# Nanobody design against a Streptomyces winged helix-turn-helix protein

Target, a winged helix-turn-helix domain-containing protein from Streptomyces: MAEDQEWRPDPASRIYVYVQIAEHISDQIRAGSLPVGARLASEPDLAAHYGVGINTLRRAIRELRERGIADTVPAKGTYVIAMPESSTGE

Starting nanobody, numbered sequentially along the chain: QVQLQESGGGLVQAGGSLRLSCAASGRTIDDDIVGWFRKAPGKEREFVAAIRLSTDRTYYADSVKGRFAFSRDNAKNTVYLQMNSLKPEDTAVYYCVAIDLNAPYGAGPSSFAYWGQGTQVTVSS

The two are predicted to dock like this:
């Protein structure tokens, strides 16, 4: 029962909330619970899921696109296109 | 439903070139994202490249950028990966994947990715 689905970003962390969300989604992709080809939930649903505003969630999705992990297709959604590396190296 | 067949692998000397093909049947893939992944023995499957066919937007792993390039033949429903300046570390089984952007909506995470069976690329030093 205690799975990643109940995780929330920590606003007191030194890591930006949108980076925490991007890394959490990346961990789900590495673990296989979000496989290549998966369509992410809608931005409003993801924002509600993480307990954040829509703009913070959108910035997290942009981070995934900038890393080449996801592609946002107009009118269709955001899709997982690559596996993130096992370590960020950032 | 779509079925993918990879071809064009083989044995090549370092510095050589190969062109992989990903031929699709069952439906057209003109509106798909098509990707290439590779699996070497003892390693996890890793991302190589992807293309969104509706716009030709491409993504390449850093390790292949500048050496690998997409092309395609819509009449043959086929996507190609030109692999130049091959290195021994490119040795792997290469899989293509087609991601169906027109699949129906479902609740929660779902996958509409269709994988080929793989083609072996071996680069000798």
């Amino acid at each position: 029962m205690a799975e990643d689905q109940e995780w929330r970003p920590d606003p007191a962390s030194r890591i930006y909330v949108y980076v925490q969300i991007a890394e959490h989604i990346s961990d789900q992709i590495r673990a296989g619970s979000l496989p290549v080809g998966a369509r992410l939930a809608s931005e409003p649903d993801l924002a509600a899921h993480y307990g954040v505003g829509i703009n913070t969630l959108r910035r997290a999705i942009r981070e995934l696109r900038e890393r080449g992990i996801a592609d946002t297709v107009p009118a269709k959604g955001t899709y997982v296109i690559a596996m993130p590396e096992s370590s960020t190296g950032e | 439903q779509v079925q993918l067949q990879e071809s064009g692998g083989g044995l090549v000397q370092a510095g050589g070139s190969l062109r992989l093909s990903c031929a699709a049947s069952g439906r057209t893939i003109d509106d798909d994202i098509v990707g290439w992944f590779r699996k070497a023995p003892g390693k996890e499957r890793e991302f190589v490249a992807a293309i969104r066919l509706s716009t030709d937007r491409t993504y390449y792993a850093d390790s292949v950028k500048g050496r690998f390039a997409f092309s395609r033949d819509n009449a043959k429903n086929t996507v190609y990966l030109q692999m130049n300046s091959l290195k021994p570390e490119d040795t792997a089984v290469y899989y293509c994947v087609a991601i169906d952007l027109n699949a129906p909506y479902g609740a929660g995470p779902s996958s509409f990715a269709y994988w080929g069976q793989g083609t072996q690329v071996t680069v000798s030093s």

Every structure and binding effect described here is inferred by computation, and none has been observed experimentally.

Round 1. Y59H/S110Y is expected to be a much weaker binder than the starting design, which remains the parent. The nanobody's Tyr59, in CDR2, hydrogen-bonds to target Asp71 and packs against Asp71 and Ile81, while Ser110 in CDR3 only grazes target Ala38. The variant has no reliable pose, but the shorter histidine may fail to reach Asp71, or the new tyrosine may crowd the interface edge.

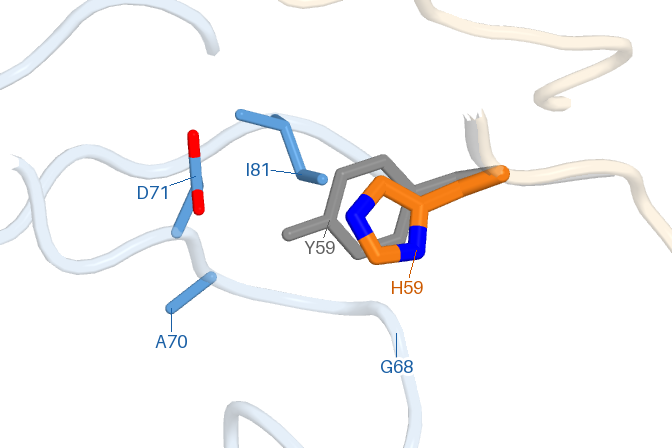
Y59H overlaid on the parent's pose near target Asp71 and Ile81, with the old side chain gray, the new one orange and target residues blue. The close-ups each come from a single predicted structure, whose polar contacts are dashed; the text counts only contacts that most of the models share.

Round 2. N102V/Y105H, both in CDR3, is also predicted to bind far more weakly and is dropped. In the parent, Asn102 hydrogen-bonds to target Lys76 and Tyr105 lies against target Arg39. Valine has no polar group for the lysine, and histidine offers the arginine a smaller ring. Either could explain why the complex cannot be modelled with confidence.

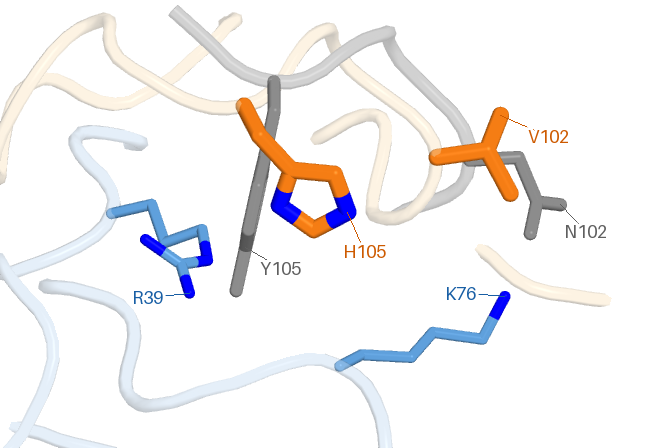
N102V and Y105H overlaid on the parent's pose, with target Lys76 and Arg39.

Round 3. With I99L/L101F/S110Y/F112L, expected binding again falls far below the parent's, and no dependable pose emerges. The parent's Ile99 sits against target Gly37 and Ile81, and Leu101 against target Val73 and Tyr79, whereas Ser110 and Phe112 make only glancing contact. The replacements preserve hydrophobicity at 99 and 101, so altered shape may be the problem, although Tyr110 is a suspect here too.

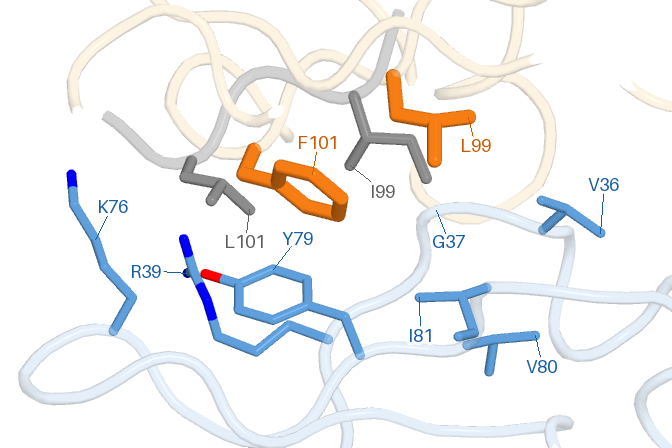
I99L and L101F among target Gly37, Tyr79 and Ile81.

Round 4. R52Y/S111V gives what should be a much weaker binder, and the parent stays. Arg52 in CDR2 forms a salt bridge with target Asp71 and packs against Val73. Ser111 in CDR3 rests on target Pro35 and hydrogen-bonds to the Val36 backbone. The variant's placement is uncertain, but tyrosine lacks the charge and valine lacks the hydroxyl that suit these partners.

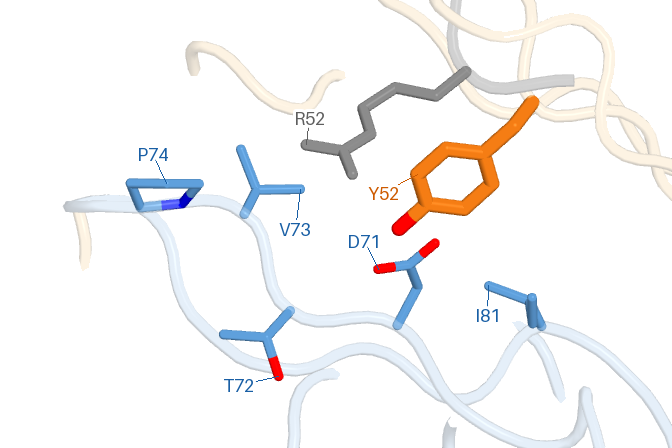
R52Y beside target Asp71, Thr72 and Val73.

Round 5. A107P/F112L is expected to be a stronger binder and becomes the parent. Where the nanobody's Phe112 merely brushed target Gly37, Leu112 makes a backbone-to-backbone hydrogen bond with it and packs against target Arg39 and Tyr79. The smaller side chain may let CDR3 settle closer. Position 107 has no lasting target contact before or after, though proline could help by stiffening the loop.

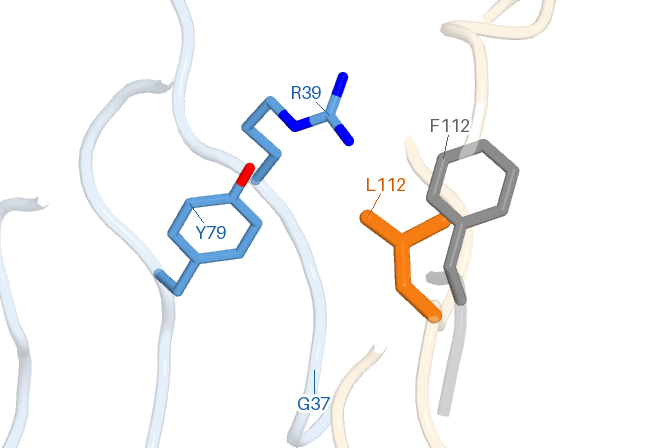
F112L with target Gly37, Arg39 and Tyr79.

Round 6. Y105L/S110R/S111D is set aside as a far weaker predicted binder with no trustworthy pose. It removes the ring that lies on target Arg39 and puts a long positive side chain at 110, which skims the target's loop from Pro35 to Arg39. Aspartate at 111, unlike serine, cannot normally donate a hydrogen bond, which may matter next to the target's Val36 backbone.

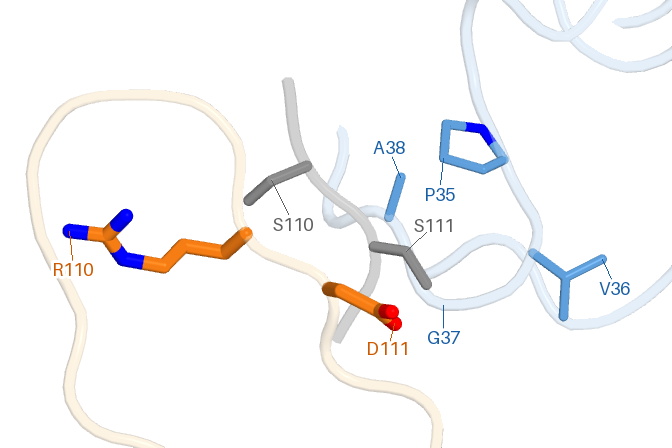
S110R and S111D along target Pro35, Val36, Gly37 and Ala38.

Round 7. For I33V/A113Y, the expectation is much weaker binding, so neither replacement is kept. The parent's Ile33, in CDR1, packs against target Asp71 and Ile81, and Ala113 in CDR3 lightly touches target Val36 and Gly37. With no convincing model of the complex, I can only suggest that valine leaves a gap or that tyrosine finds too little room.

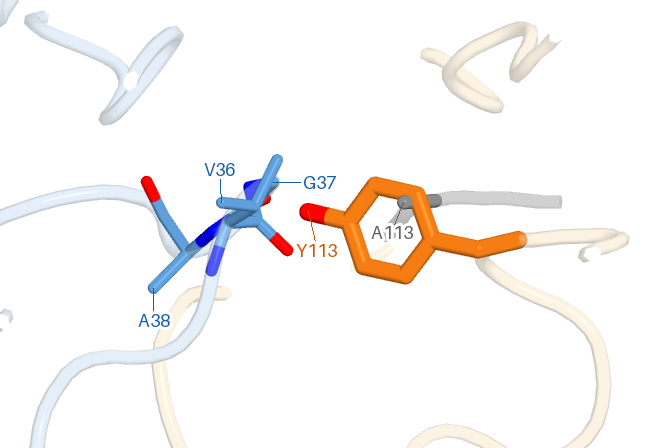
A113Y overlaid on the parent's pose near target Val36, Gly37 and Ala38.

Round 8. D31P/D100T/Y105F likewise comes out as a much weaker predicted binder, without a settled pose, and is discarded. Proline removes the salt bridge that CDR1 Asp31 makes with target Lys76 in this parent, and it restricts the backbone. Asp100 has no stable target contact but might support the shape of CDR3. Phe105 keeps a ring available for target Arg39, making it the mildest change chemically.

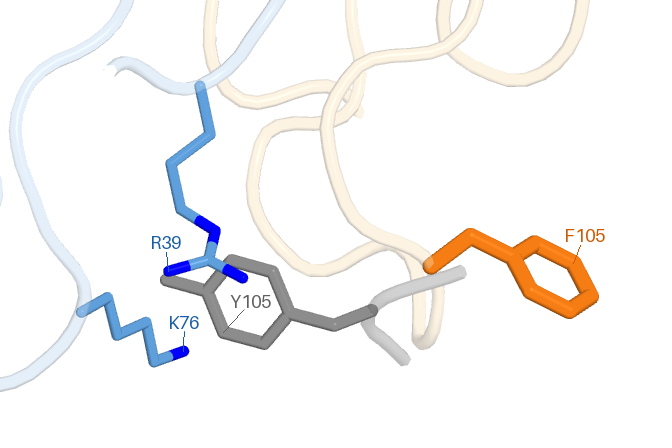
Y105F with target Arg39 and Lys76.

Round 9. Y105F/G108T/S110E yields a design expected to bind more strongly, and it takes over as parent. Phe105 lies on target Arg39 as tyrosine did, so the hydroxyl appears dispensable and round 8's loss probably involved its other replacements. Thr108 stays clear of the target, and Glu110 skims the same loop as serine. The new contact is between the unchanged nanobody Pro109 and target Leu34, hinting at a small shift in CDR3.

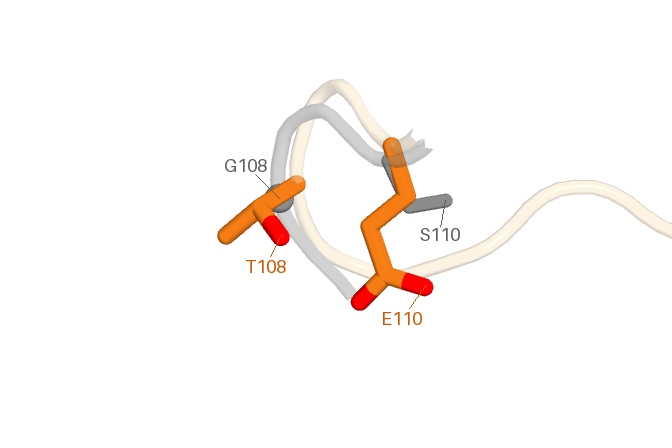
G108T and S110E, with no target residue near enough to be drawn.

Round 10. A103Q/E110L is expected to be a far weaker binder and is not retained. The parent's Ala103 hydrogen-bonds through its backbone to target Arg39, and Glu110 sits at the fringe of the same target loop. Glutamine could in principle keep a backbone bond, so these contacts do not readily explain why the pose becomes unreliable.

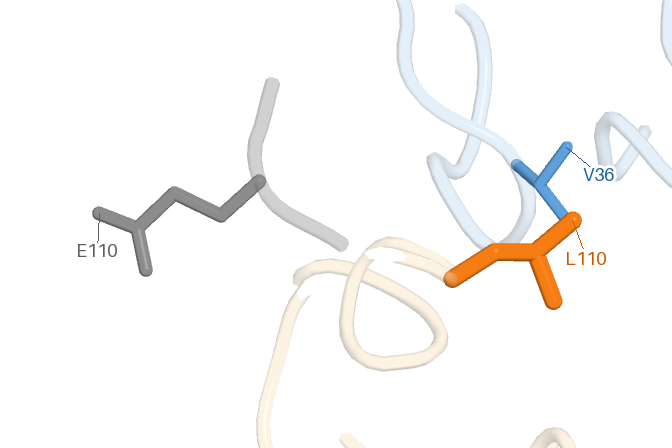
E110L overlaid on the parent's pose near target Val36.

Round 11. Predicted binding drops steeply with I33P/Y59L/S111L, leaving the parent in place. The nanobody's Ile33 and Tyr59 both pack against target Asp71 and Ile81, with Tyr59 also reaching Gly68. Proline is a poor match for isoleucine's shape, and the leucines cannot supply side-chain hydrogen bonds to target Asp71 or the Val36 backbone. No firm pose is found, and any of these losses could be responsible.

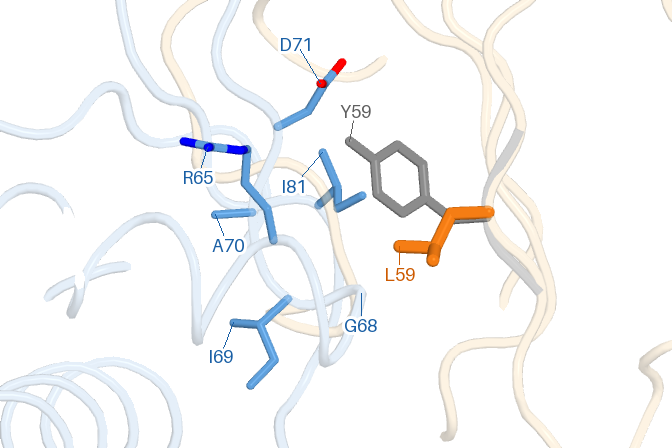
Y59L overlaid on the parent's pose, with target Gly68, Asp71 and Ile81.

Round 12. R52M/L101V/F105N should also be a much weaker binder, and is dropped. Here the new contacts can be seen. Met52 still packs against target Asp71 and Val73, but loses arginine's salt bridge to Asp71 and hydrogen bond to the Thr72 backbone. Val101 keeps leucine's partners, while Asn105 trades ring packing on target Arg39 for a backbone hydrogen bond.

Elsewhere, the nanobody's Ile33 and Ile99 gain contact with target Tyr79, but Ile33 leaves target Asp71, Phe37 leaves target Ala82 and Pro109 leaves target Leu34. Nanobody Asp62 also approaches the like-charged target Glu85. The whole interface seems to shift, perhaps because packing alone cannot replace Arg52's polar interactions.

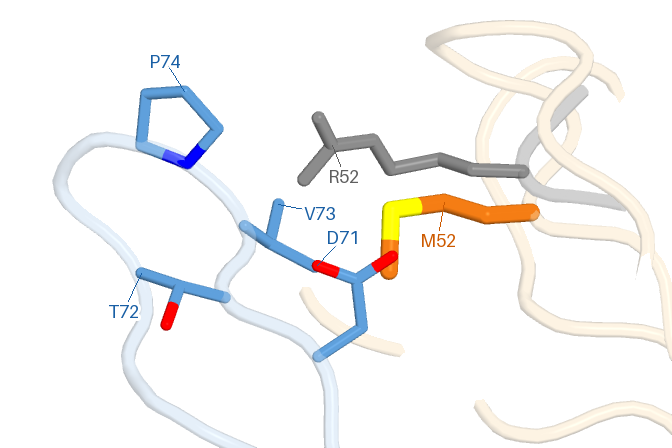
R52M beside target Asp71, Thr72 and Val73.

Round 13. F105W/G106S/L112N is expected to be a stronger binder than the parent and succeeds it. Trp105 keeps a ring against target Arg39, and Ser106, like glycine, makes no persistent target contact. Asn112 gives up leucine's packing on target Arg39 and Tyr79, but retains the backbone-to-backbone bond with Gly37 and adds a side-chain hydrogen bond to that glycine's backbone. This may account for the gain, which comes despite nanobody Ala103 losing its bond to Arg39.

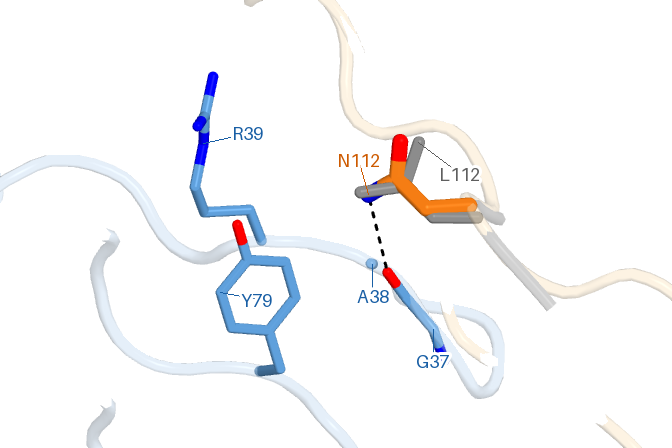
L112N with target Gly37, Arg39 and Tyr79.

Round 14. D31S/R57F is computed to be a much weaker binder and goes no further. Ser31 loses aspartate's salt bridge to target Lys76, and Phe57 in CDR2 loses arginine's slight contact with target Asp71. Nanobody Arg52 also comes off target Val73. Removing a positive charge near Asp71 may contribute, but the two replacements cannot be judged separately.

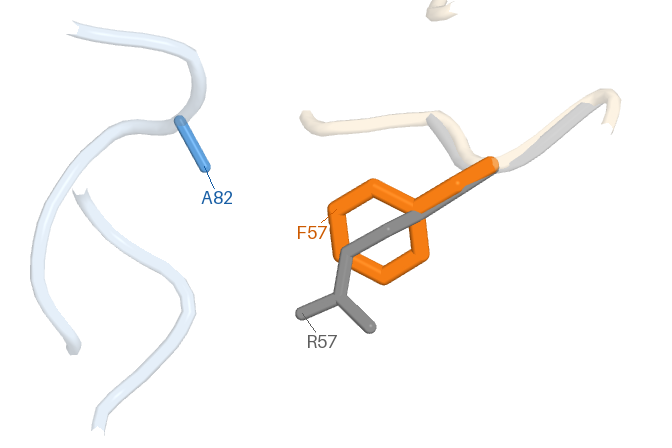
R57F near target Ala82, with the parent overlaid on the variant's pose.

Round 15. R57G/P104A/S111V leaves the parent unchanged, since its expected binding is far weaker and its pose is unresolved. Valine again removes the hydroxyl suited to the target's Val36 backbone, and glycine strips Arg57 from the vicinity of target Asp71. Pro104 has no steady contact with the target, though replacing it might loosen CDR3.

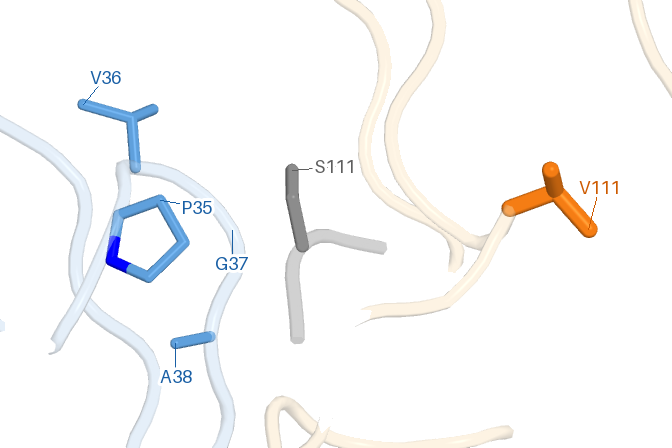
S111V overlaid on the parent's pose beside target Pro35 and Val36.

Round 16. A much weaker binder is predicted for R52Y/S106I, which cannot be placed reliably and is abandoned. The parent's Ser106 does not engage the target, whereas Arg52 pairs with target Asp71, hydrogen-bonds to the Thr72 backbone and lies against Val73. Together with rounds 4 and 12, this points to losing the arginine as the likelier cause.

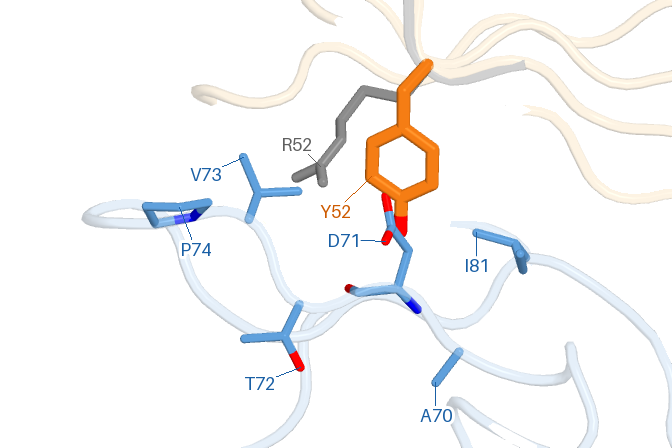
R52Y overlaid on the parent's pose, with target Asp71, Thr72 and Val73.

Round 17. D30S/W105F/P109Y/E110A is expected to be a stronger binder, and all its replacements are kept. Phe105 extends its packing beyond target Arg39 to Leu40 and Ala41, and Tyr109 reaches target Leu40 as well as Leu34. This broader hydrophobic contact plausibly explains the gain. Ala110 only brushes target Gly37 and Ala38, and position 30 in CDR1 remains off the interface. Nanobody Asp31 loses its salt bridge to target Lys76, so that bridge alone is an unlikely explanation for rounds 8 and 14.

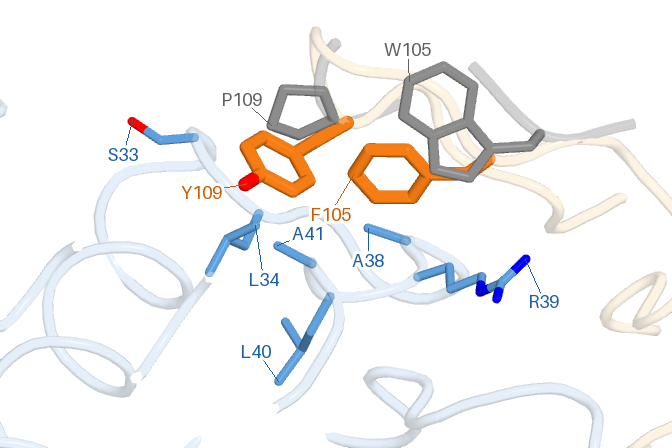
W105F and P109Y with target Leu34, Arg39, Leu40 and Ala41.

The round 17 design is the best overall. It has a confidently modelled interface and is expected to be a much stronger binder than the starting nanobody, from which it differs by D30S/Y105F/G106S/A107P/G108T/P109Y/S110A/F112N.

Final sequence: QVQLQESGGGLVQAGGSLRLSCAASGRTISDDIVGWFRKAPGKEREFVAAIRLSTDRTYYADSVKGRFAFSRDNAKNTVYLQMNSLKPEDTAVYYCVAIDLNAPFSPTYASNAYWGQGTQVTVSS

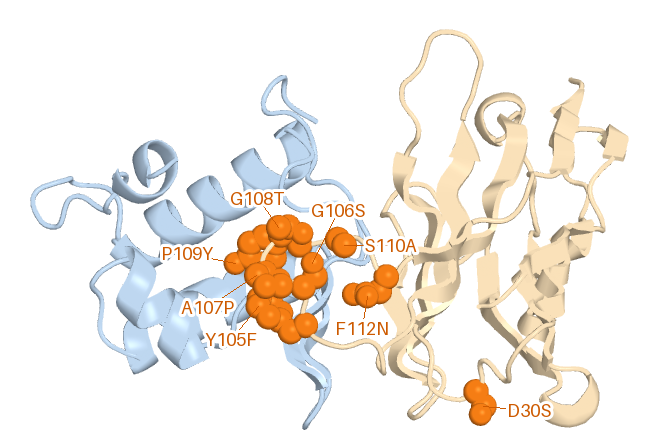
The final complex, with the target pale blue, the nanobody pale orange and side chains that differ from the start as orange spheres.

Since replacements always came in groups, the preferences at single positions are inferences. Around target Asp71, the predictions favor a positive charge and an aromatic hydrogen-bond donor, supplied by the nanobody's Arg52 and Tyr59. The neighboring target surface of Val73, Tyr79 and Ile81 suits the aliphatic side chains of Ile33, Ile99 and Leu101, while Asn102 gives target Lys76 a polar partner. Framework Phe37 and Trp115 cover target Val36, and Phe47 meets target Ala82.

Along the target's loop from Leu34 to Ala41, the models favor small polar side chains, Ser111 and Asn112, for the backbone of Val36 and Gly37. They also favor aromatic rings, Phe105 over target Arg39, Leu40 and Ala41, and Tyr109 over target Leu34 and Leu40. Position 110 accepts serine, glutamate or alanine.

The predictions argue against replacing Arg52, Tyr59 or Ser111, shortening Ile33, or reshaping Ile99 and Leu101. Variants with histidine, leucine or asparagine at 105, or with tyrosine, arginine or leucine at 110, are all expected to bind much more weakly, so those choices are best avoided too.